Mutations in a nanobody designed against a bacterial ArsR family regulator

The target was a bacterial ArsR family transcriptional regulator, with the sequence: MGFREDVRRAKAFTDESRLAILLALQDGEKCGCSLMELLKISQPTLSHHMKILCDSDLVVCRKDGKWTYYSISPEGVESFKEMISSYTRYDNSRKCCAAKH

The starting nanobody binder, numbered sequentially along its chain, was: QVQLVESGGGLAKPGGSLRLSCVATGTSFRILKAGWYRQAPGKDRELVAEIFVLGFSNYADSVKGRFTISRDDAKNAVYLQMSDLKSEDTAVYYCNIKVFDLDSDSGDNGGYWGQGTRVTVSS

The predicted pose of the binder on its target:
């Protein structure tokens, strides 16, 4: 995956509202109306955040009539963990610019 | 799982101020909603103020403009600043906290109550 896509996916976690939405979805699928009532946020605010979460593949959007339902994507979560791991490996045994004697 | 400790109650004169505190302790929880309720002798417990995870606050009409609810998620604390106290505010005040319930099969019923703190407003 390219850096641009990875940055876009990581932005899902840079907002308090999106973190609260993710917490609210951990116990199962919820409709947009339930999320608005639970978190006390407006429909435009919810729609904005859900677009970001769904574009990050962390949340799956399911439309049923007038209502949209949201759930955590297990596949998206695992893919995101793999992405984070790829940037966070380390080996601290090497030193930069050490003087050679 | 979660334990609540209220403090800050006591005796006040009419027009005075008090600040109630509620500190939640426990493992692996995040506060979804917190509220202060009160119960005067012979009356039902009533909502005084509540605050949701993202800051939306709601107040009983009888306290609007005089009381302010706030939360400090780093401390797992909820506060009620009471100003312009009236004798009608005399009651036992209870903290209620609803958490994001990660361990419940039934969903969102993670509410916890404190033991109460007494507020008395008299001349």
């Amino acid at each position: 995956m390219g850096f641009r896509e990875d940055v876009r996916r990581a932005k899902a976690f840079t907002d308090e509202s999106r973190l609260a939405i993710l917490l609210a979805l951990q116990d199962g699928e919820k409709c947009g109306c339930s999320l608005m009532e639970l978190l006390k946020i407006s429909q435009p605010t919810l729609s904005h955040h859900m677009k970001i979460l769904c574009d990050s593949d962390l949340v799956v959007c399911r439309k049923d009539g007038k209502w949209t339902y949201y759930s955590i994507s297990p596949e998206g979560v695992e893919s995101f963990k793999e992405m984070i791991s790829s940037y966070t490996r380390y080996d601290n045994s090497r030193k930069c610019c050490a003087a050679k004697h | 799982q979660v334990q609540l400790v209220e403090s800050g109650g006591g005796l006040a004169k009419p027009g005075g101020s008090l600040r109630l505190s509620c500190v939640a302790t426990g493992t692996s929880f995040r506060i979804l909603k917190a509220g202060w309720y009160r119960q005067a002798p012979g009356k039902d417990r009533e909502l005084v103020a509540e605050i949701f995870v993202l800051g939306f606050s709601n107040y009983a009409d009888s306290v609007k403009g005089r009381f302010t609810i706030s939360r400090d998620d780093a401390k797992n604390a909820v506060y009620l600043q009471m100003s312009d106290l009236k004798s009608e505010d005399t009651a036992v005040y209870y903290c209620n906290i609803k958490v994001f319930d990660l361990d419940s099969d039934s969903g969102d019923n993670g509410g916890y109550w404190g033991q109460g703190t007494r507020v008395t407003v008299s001349s």

All structures and binding effects described here were computed, and none were measured.

Step 1 changed the starting design, the initial template, from V to A at position 53 and L to N at position 54, both in CDR2. The variant was predicted to engage the target far less strongly than the template did. In the template, V53 rested against target A20, and L54 against target E16, S17 and A20. The variant could not be placed reliably, possibly because a smaller residue and a polar one covered this helical surface poorly.

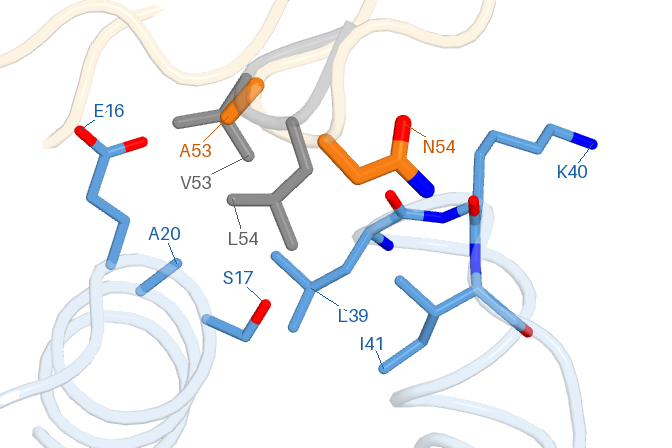
L to N at position 54 and V to A at 53, overlaid on the template pose near target E16, S17 and A20, with old side chains gray, new ones orange and target residues blue. Here and below, any dashes link polar atoms that lie close in one sampled model; some don't hold up in repeat predictions, and the text doesn't count them.

Step 2 introduced F to A at position 56 in CDR2 and F to L at position 100 in CDR3. Predicted binding was much worse. F56 had lain against target K40, and F100 against the nonpolar target residues L23, A24 and L39. No dependable pose emerged, and the loss of either ring could have been responsible.

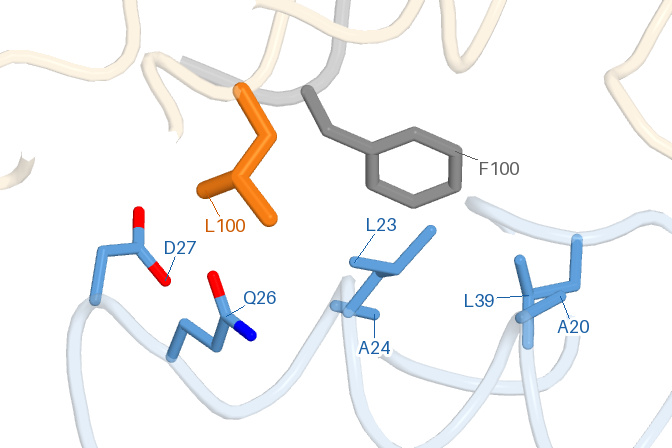
F to L at position 100, near target L23, A24 and L39.

Step 3 made L to I at position 32 in CDR1 and L to M at position 54. Carrying these mutations, the binder was greatly impaired in modelled binding. L32 had met target L38, and L54 the helix around target S17, but the variant's placement was uncertain. Both replacements were hydrophobic, which suggested that shape mattered at one or both sites.

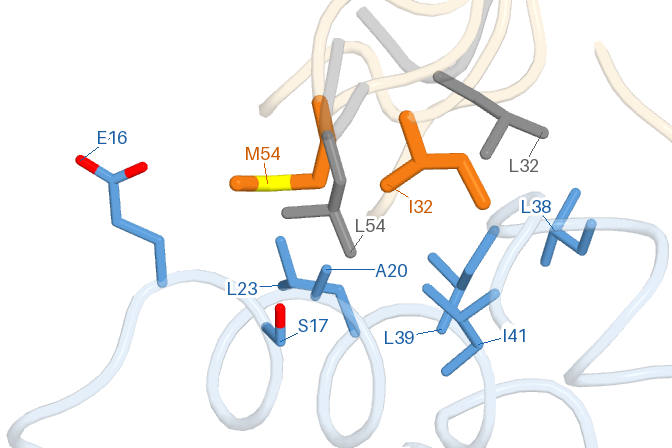
L to M at position 54 and L to I at 32, near target S17, A20 and L38.

Step 4 paired L to P at position 54 with L to I at position 102 in CDR3. The variant was computed to engage the target far more weakly than the template, with no clear pose. L102 had touched target Q26. Proline may have distorted CDR2 while giving up leucine's reach toward target E16, S17 and A20.

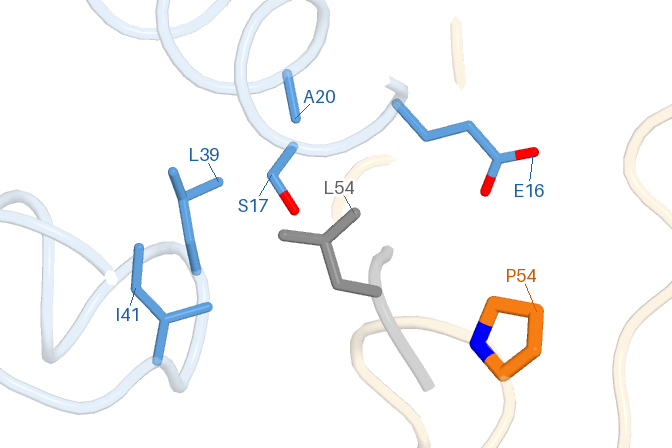
L to P at position 54, overlaid on the template pose near target E16, S17 and A20.

Step 5 tested F to N at position 56 and F to W at position 100. The variant was expected to bind much worse, and its position on the target was unresolved. Asparagine removed the ring beside target K40, while tryptophan may have been too bulky for the site formed by target L23, A24 and L39.

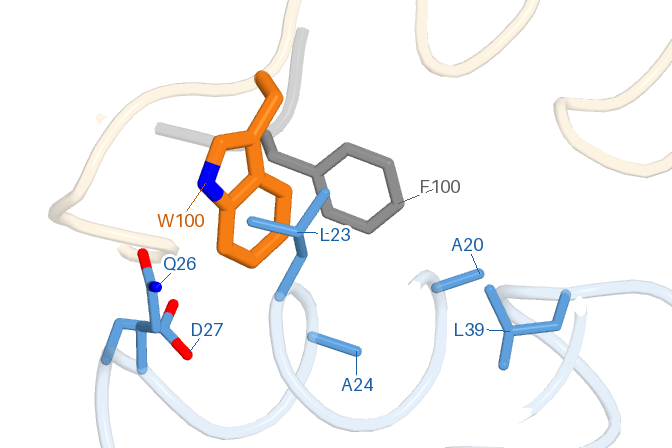
F to W at position 100, near target L23, A24 and L39.

Step 6 combined F to L at position 100 with G to L at position 107, also in CDR3. With these mutations, predicted binding fell far below the template's, and no reliable complex formed in the model. G107 had made no consistent target contact. Replacing it could have restricted the loop, adding to any cost of losing the F100 ring over target L23 and A24.

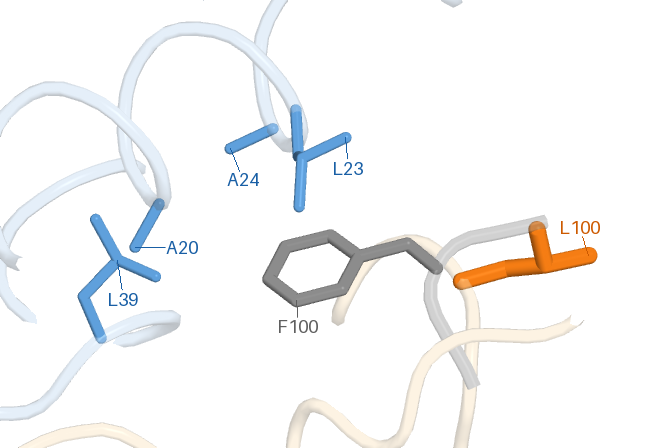
F to L at position 100, overlaid on the template pose near target L23, A24 and L39.

Step 7 changed F to W at position 52 and V to A at position 53, both in CDR2. The variant engaged the target far less strongly in the prediction and had no trustworthy pose. F52 had packed against target K40, and V53 against target A20. Crowding at the first site or reduced packing at the second might explain the loss.

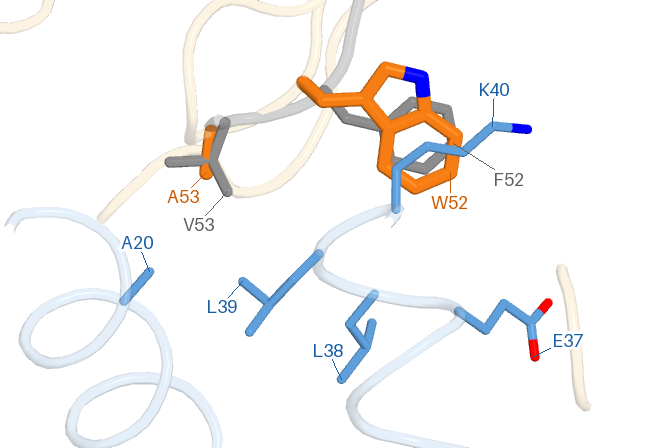
F to W at position 52 and V to A at 53, near target A20 and K40.

Step 8 introduced L to H at position 32 and D to L at position 108 in CDR3. Modelled binding was much worse, and the variant could not be positioned with confidence. The more polar histidine was plausibly a poorer partner than L32 for target L38. D108 had no regular target contact, so its part was unclear.

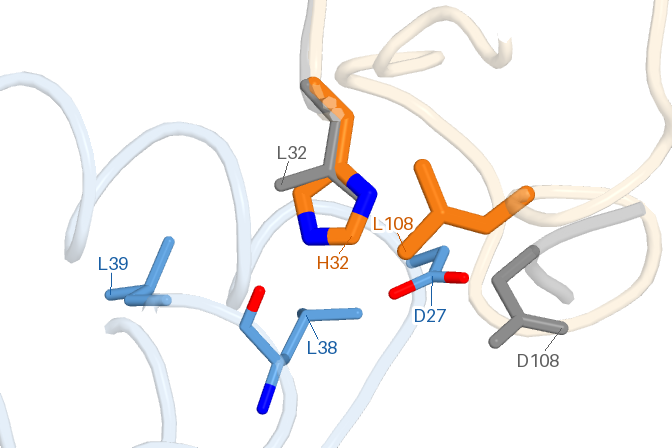
L to H at position 32 and D to L at 108, overlaid on the template pose near target D27, L38 and L39.

Step 9 made F to Y at position 56 and D to S at position 103 in CDR3. Carrying both, the binder was improved in predicted binding and became the new template. Y56 lay against target K40 as F56 had, retaining an aromatic face suited to the lysine's long side chain. Neither D103 nor S103 contacted the target steadily. Elsewhere, binder L102 gained contact with target L23, while L54 lost target E16 and F100 lost target L39. These shifts did not clearly explain the gain, and neither mutation could be credited alone.

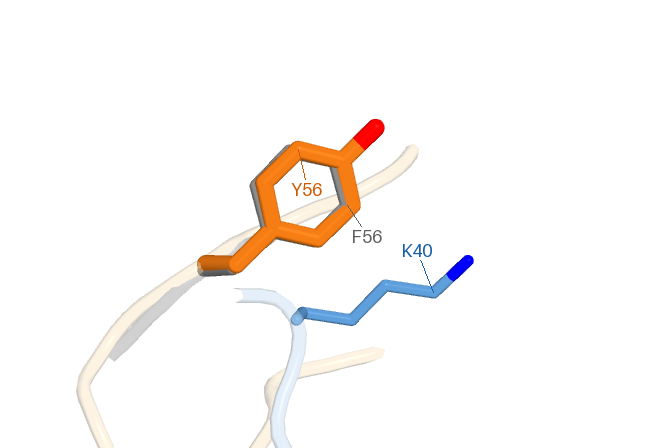
F to Y at position 56, beside target K40.

Step 10 changed D to K at position 101 and L to R at position 102, both in CDR3. The variant was predicted to engage the target far more strongly than the template did, and replaced it. D101 had made no steady contact, whereas K101 packed against target D27. L102 had rested on target L23, while R102 only grazed target Q26 and D27. Binder L54 regained target E16 and F100 regained target L39, although V53 lost target A20. Removing an acid and adding basic residues probably suited the negative charge of the target's D27 loop, but the two contributions were not separated.

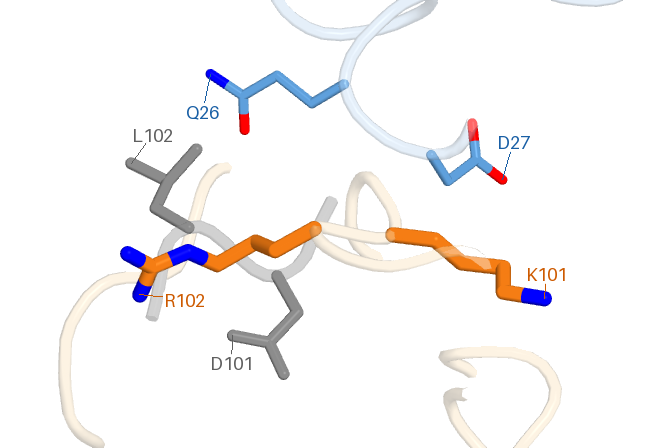
D to K at position 101 and L to R at 102, with the old binder overlaid on the new pose near target Q26 and D27.

Step 11 tested F to Y at position 100 and S to A at position 103. The variant was expected to bind much worse than this new template, which was retained. Y100 kept target L23 and A24 but lost L39, and A103 lacked the slight contact that S103 now made with target D27. The tyrosine hydroxyl may have fitted poorly in the nonpolar site.

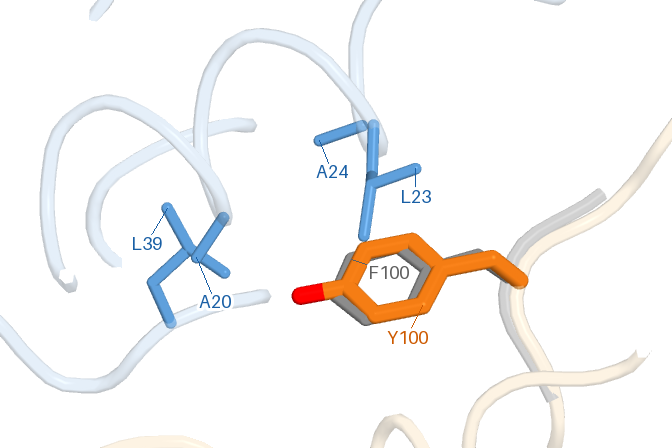
F to Y at position 100, near target L23, A24 and L39.

Step 12 paired L to I at position 54 with R to Y at position 102. With these mutations, the binder was severely impaired in computed binding, and its pose was uncertain. Isoleucine branches nearer the backbone than leucine and may have fitted less well against target E16, S17 and A20. Tyrosine also removed a positive charge near target D27.

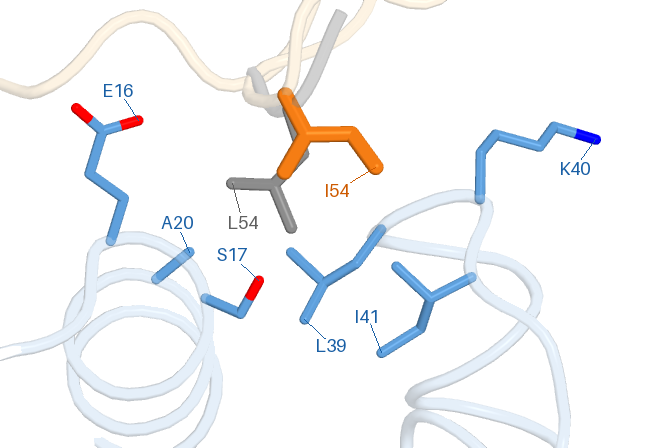
L to I at position 54, overlaid on the template pose near target E16, S17 and A20.

Step 13 introduced L to F at position 54 and S to F at position 103. Predicted engagement was far weaker than the template's. F54 kept target S17 and A20 but exchanged E16 for I41. F103 packed on target L23, whereas S103 had brushed D27, and binder K101 formed a salt bridge with target D27. These apparently favorable additions did not account for the decline.

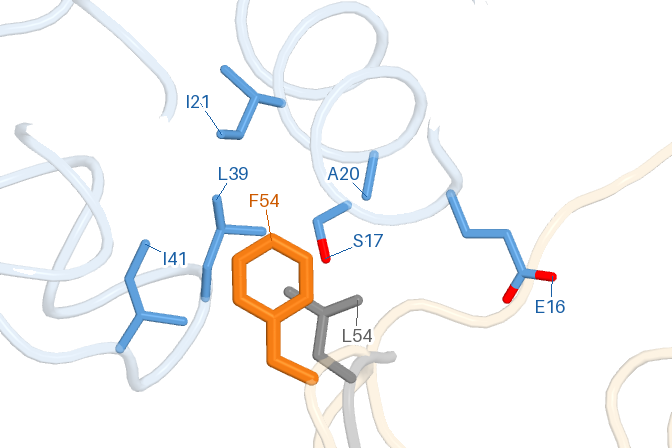
L to F at position 54, near target E16, S17, A20 and I41.

Step 14 combined Y to R at position 56 with F to L at position 100. The variant bound much worse in the model and lacked a reliable placement. Arginine put a positive charge where Y56 had met target K40, possibly causing repulsion, while leucine again removed the ring facing target L23, A24 and L39.

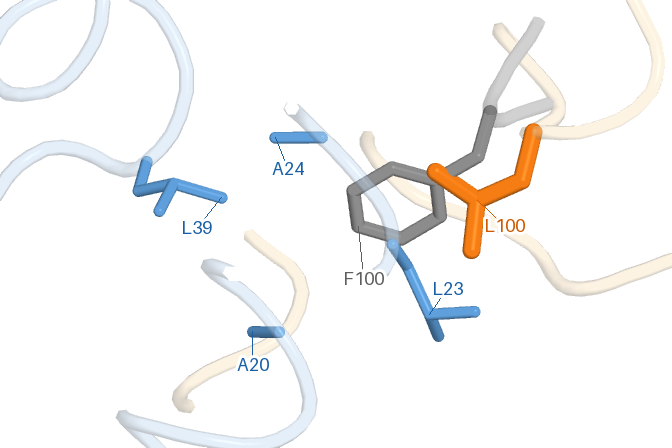
F to L at position 100, near target L23, A24 and L39.

Step 15 made R to F at position 30 in CDR1 and S to K at position 103. Carrying this pair, the binder was greatly impaired in predicted binding. F30 contacted target L23 just as R30 had. K103 made no steady contact, and both the light touch of S103 and the packing of K101 on target D27 disappeared. Extra positive charge in CDR3 was thus no guarantee of contact with that acid.

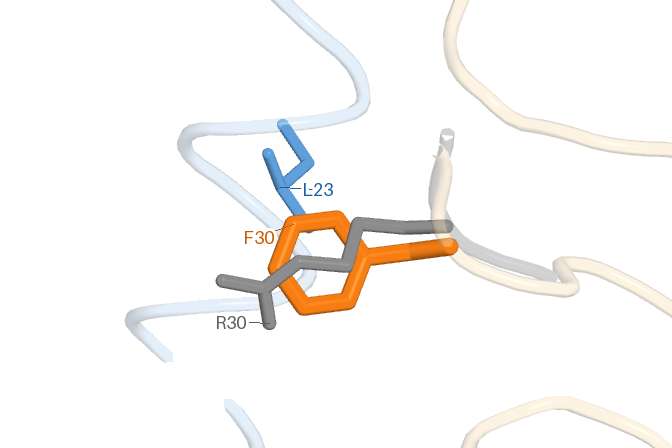
R to F at position 30, beside target L23.

Step 16 changed R to L at position 30 and L to V at position 54. The variant was computed to engage the target far less strongly, without a dependable pose. Valine may have been too short to span target E16, S17 and A20. Leucine could in principle pack on target L23, but lacked the length and charge of R30.

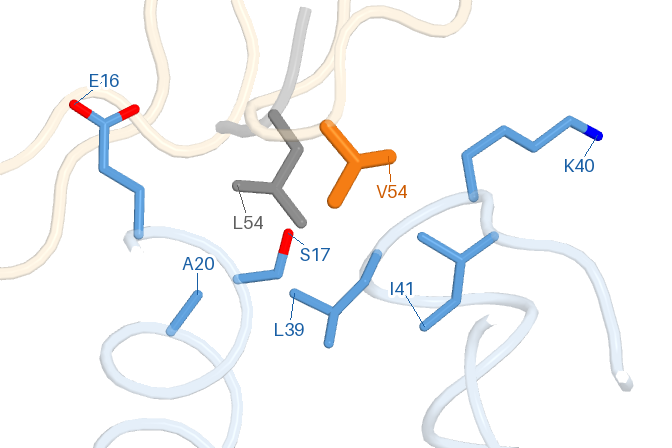
L to V at position 54, near target E16, S17 and A20.

Step 17 tested F to E at position 52 and S to K at position 104 in CDR3. Expected binding was much worse, and the complex was poorly defined. F52 had packed on target K40, and S104 had lightly touched target D27. Both replacements offered a complementary charge, but this apparently did not compensate for lost aromatic packing or a disturbed loop.

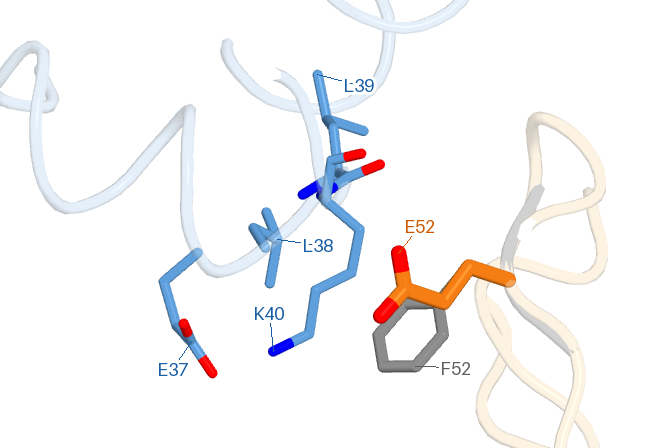
F to E at position 52, overlaid on the template pose near target K40.

Step 18 paired F to L at position 100 with K to D at position 101. With both, the binder fell far below the template in modelled binding. L100 kept target L23 and A24 but no longer reached L39. D101 lost the contact K101 had made with target D27, and binder L54 lost target A20. The result was consistent with a need for both the ring's reach and a basic residue beside the target's acid.

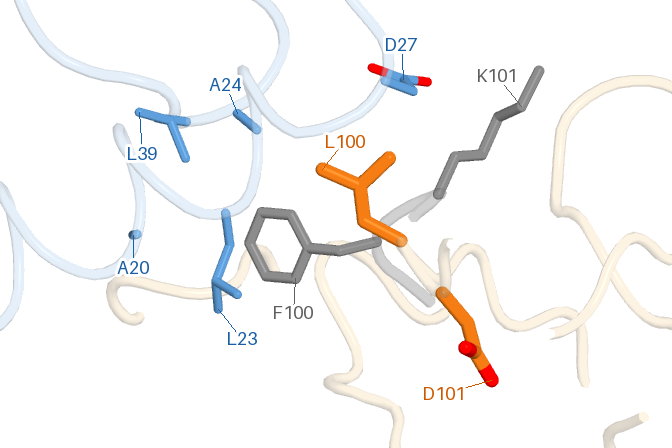
F to L at position 100 and K to D at 101, near target L23, A24, D27 and L39.

Step 19 introduced L to G at position 54 and F to L at position 100. The variant was predicted to engage the target far less strongly than the template, and no clear pose was found. Glycine left no side chain for target E16, S17 and A20, so packing was probably reduced at both mutated sites.

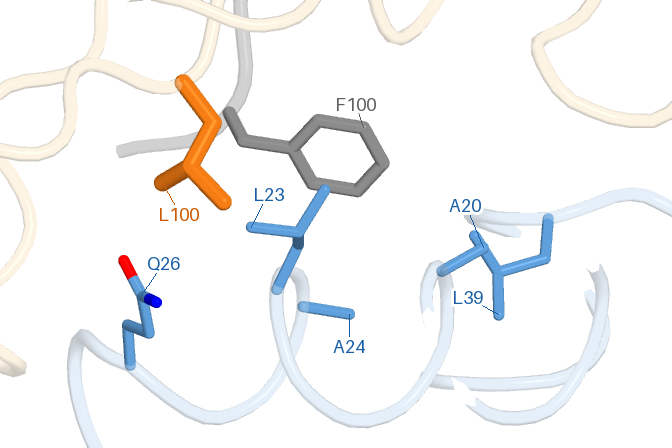
F to L at position 100, overlaid on the template pose near target L23, A24 and L39.

The best design was the template from step 10, which carried F to Y at position 56, D to K at 101, L to R at 102 and D to S at 103. It had a confidently modelled interface and was predicted to bind far better than the starting design. Its sequence was: QVQLVESGGGLAKPGGSLRLSCVATGTSFRILKAGWYRQAPGKDRELVAEIFVLGYSNYADSVKGRFTISRDDAKNAVYLQMSDLKSEDTAVYYCNIKVFKRSSDSGDNGGYWGQGTRVTVSS

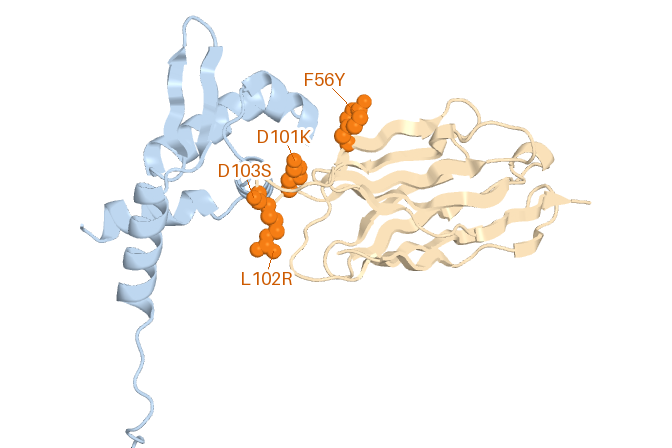
The whole final complex, with the target pale blue, the binder pale orange and side chains that differ from the start as orange spheres.

Overall, the predictions favored a closely fitted, largely nonpolar interface with positive charge near target D27. On the binder, they favored leucine at position 54 against target E16, S17 and A20, and phenylalanine at 100 against target L23, A24 and L39. Target K40 was best served by the aromatic residues F52 and Y56, target L38 by L32, and target L23 by R30. Near target D27, the preferred arrangement was K101 and R102 followed by the small, polar S103.

Every variant that replaced binder L54 or F100, even conservatively, was predicted to bind far worse. The predictions also argued against removing the rings beside target K40, restoring an acid at binder position 101, or adding bulk at 103. Because mutations were always made in pairs, these preferences remained inferences about individual positions.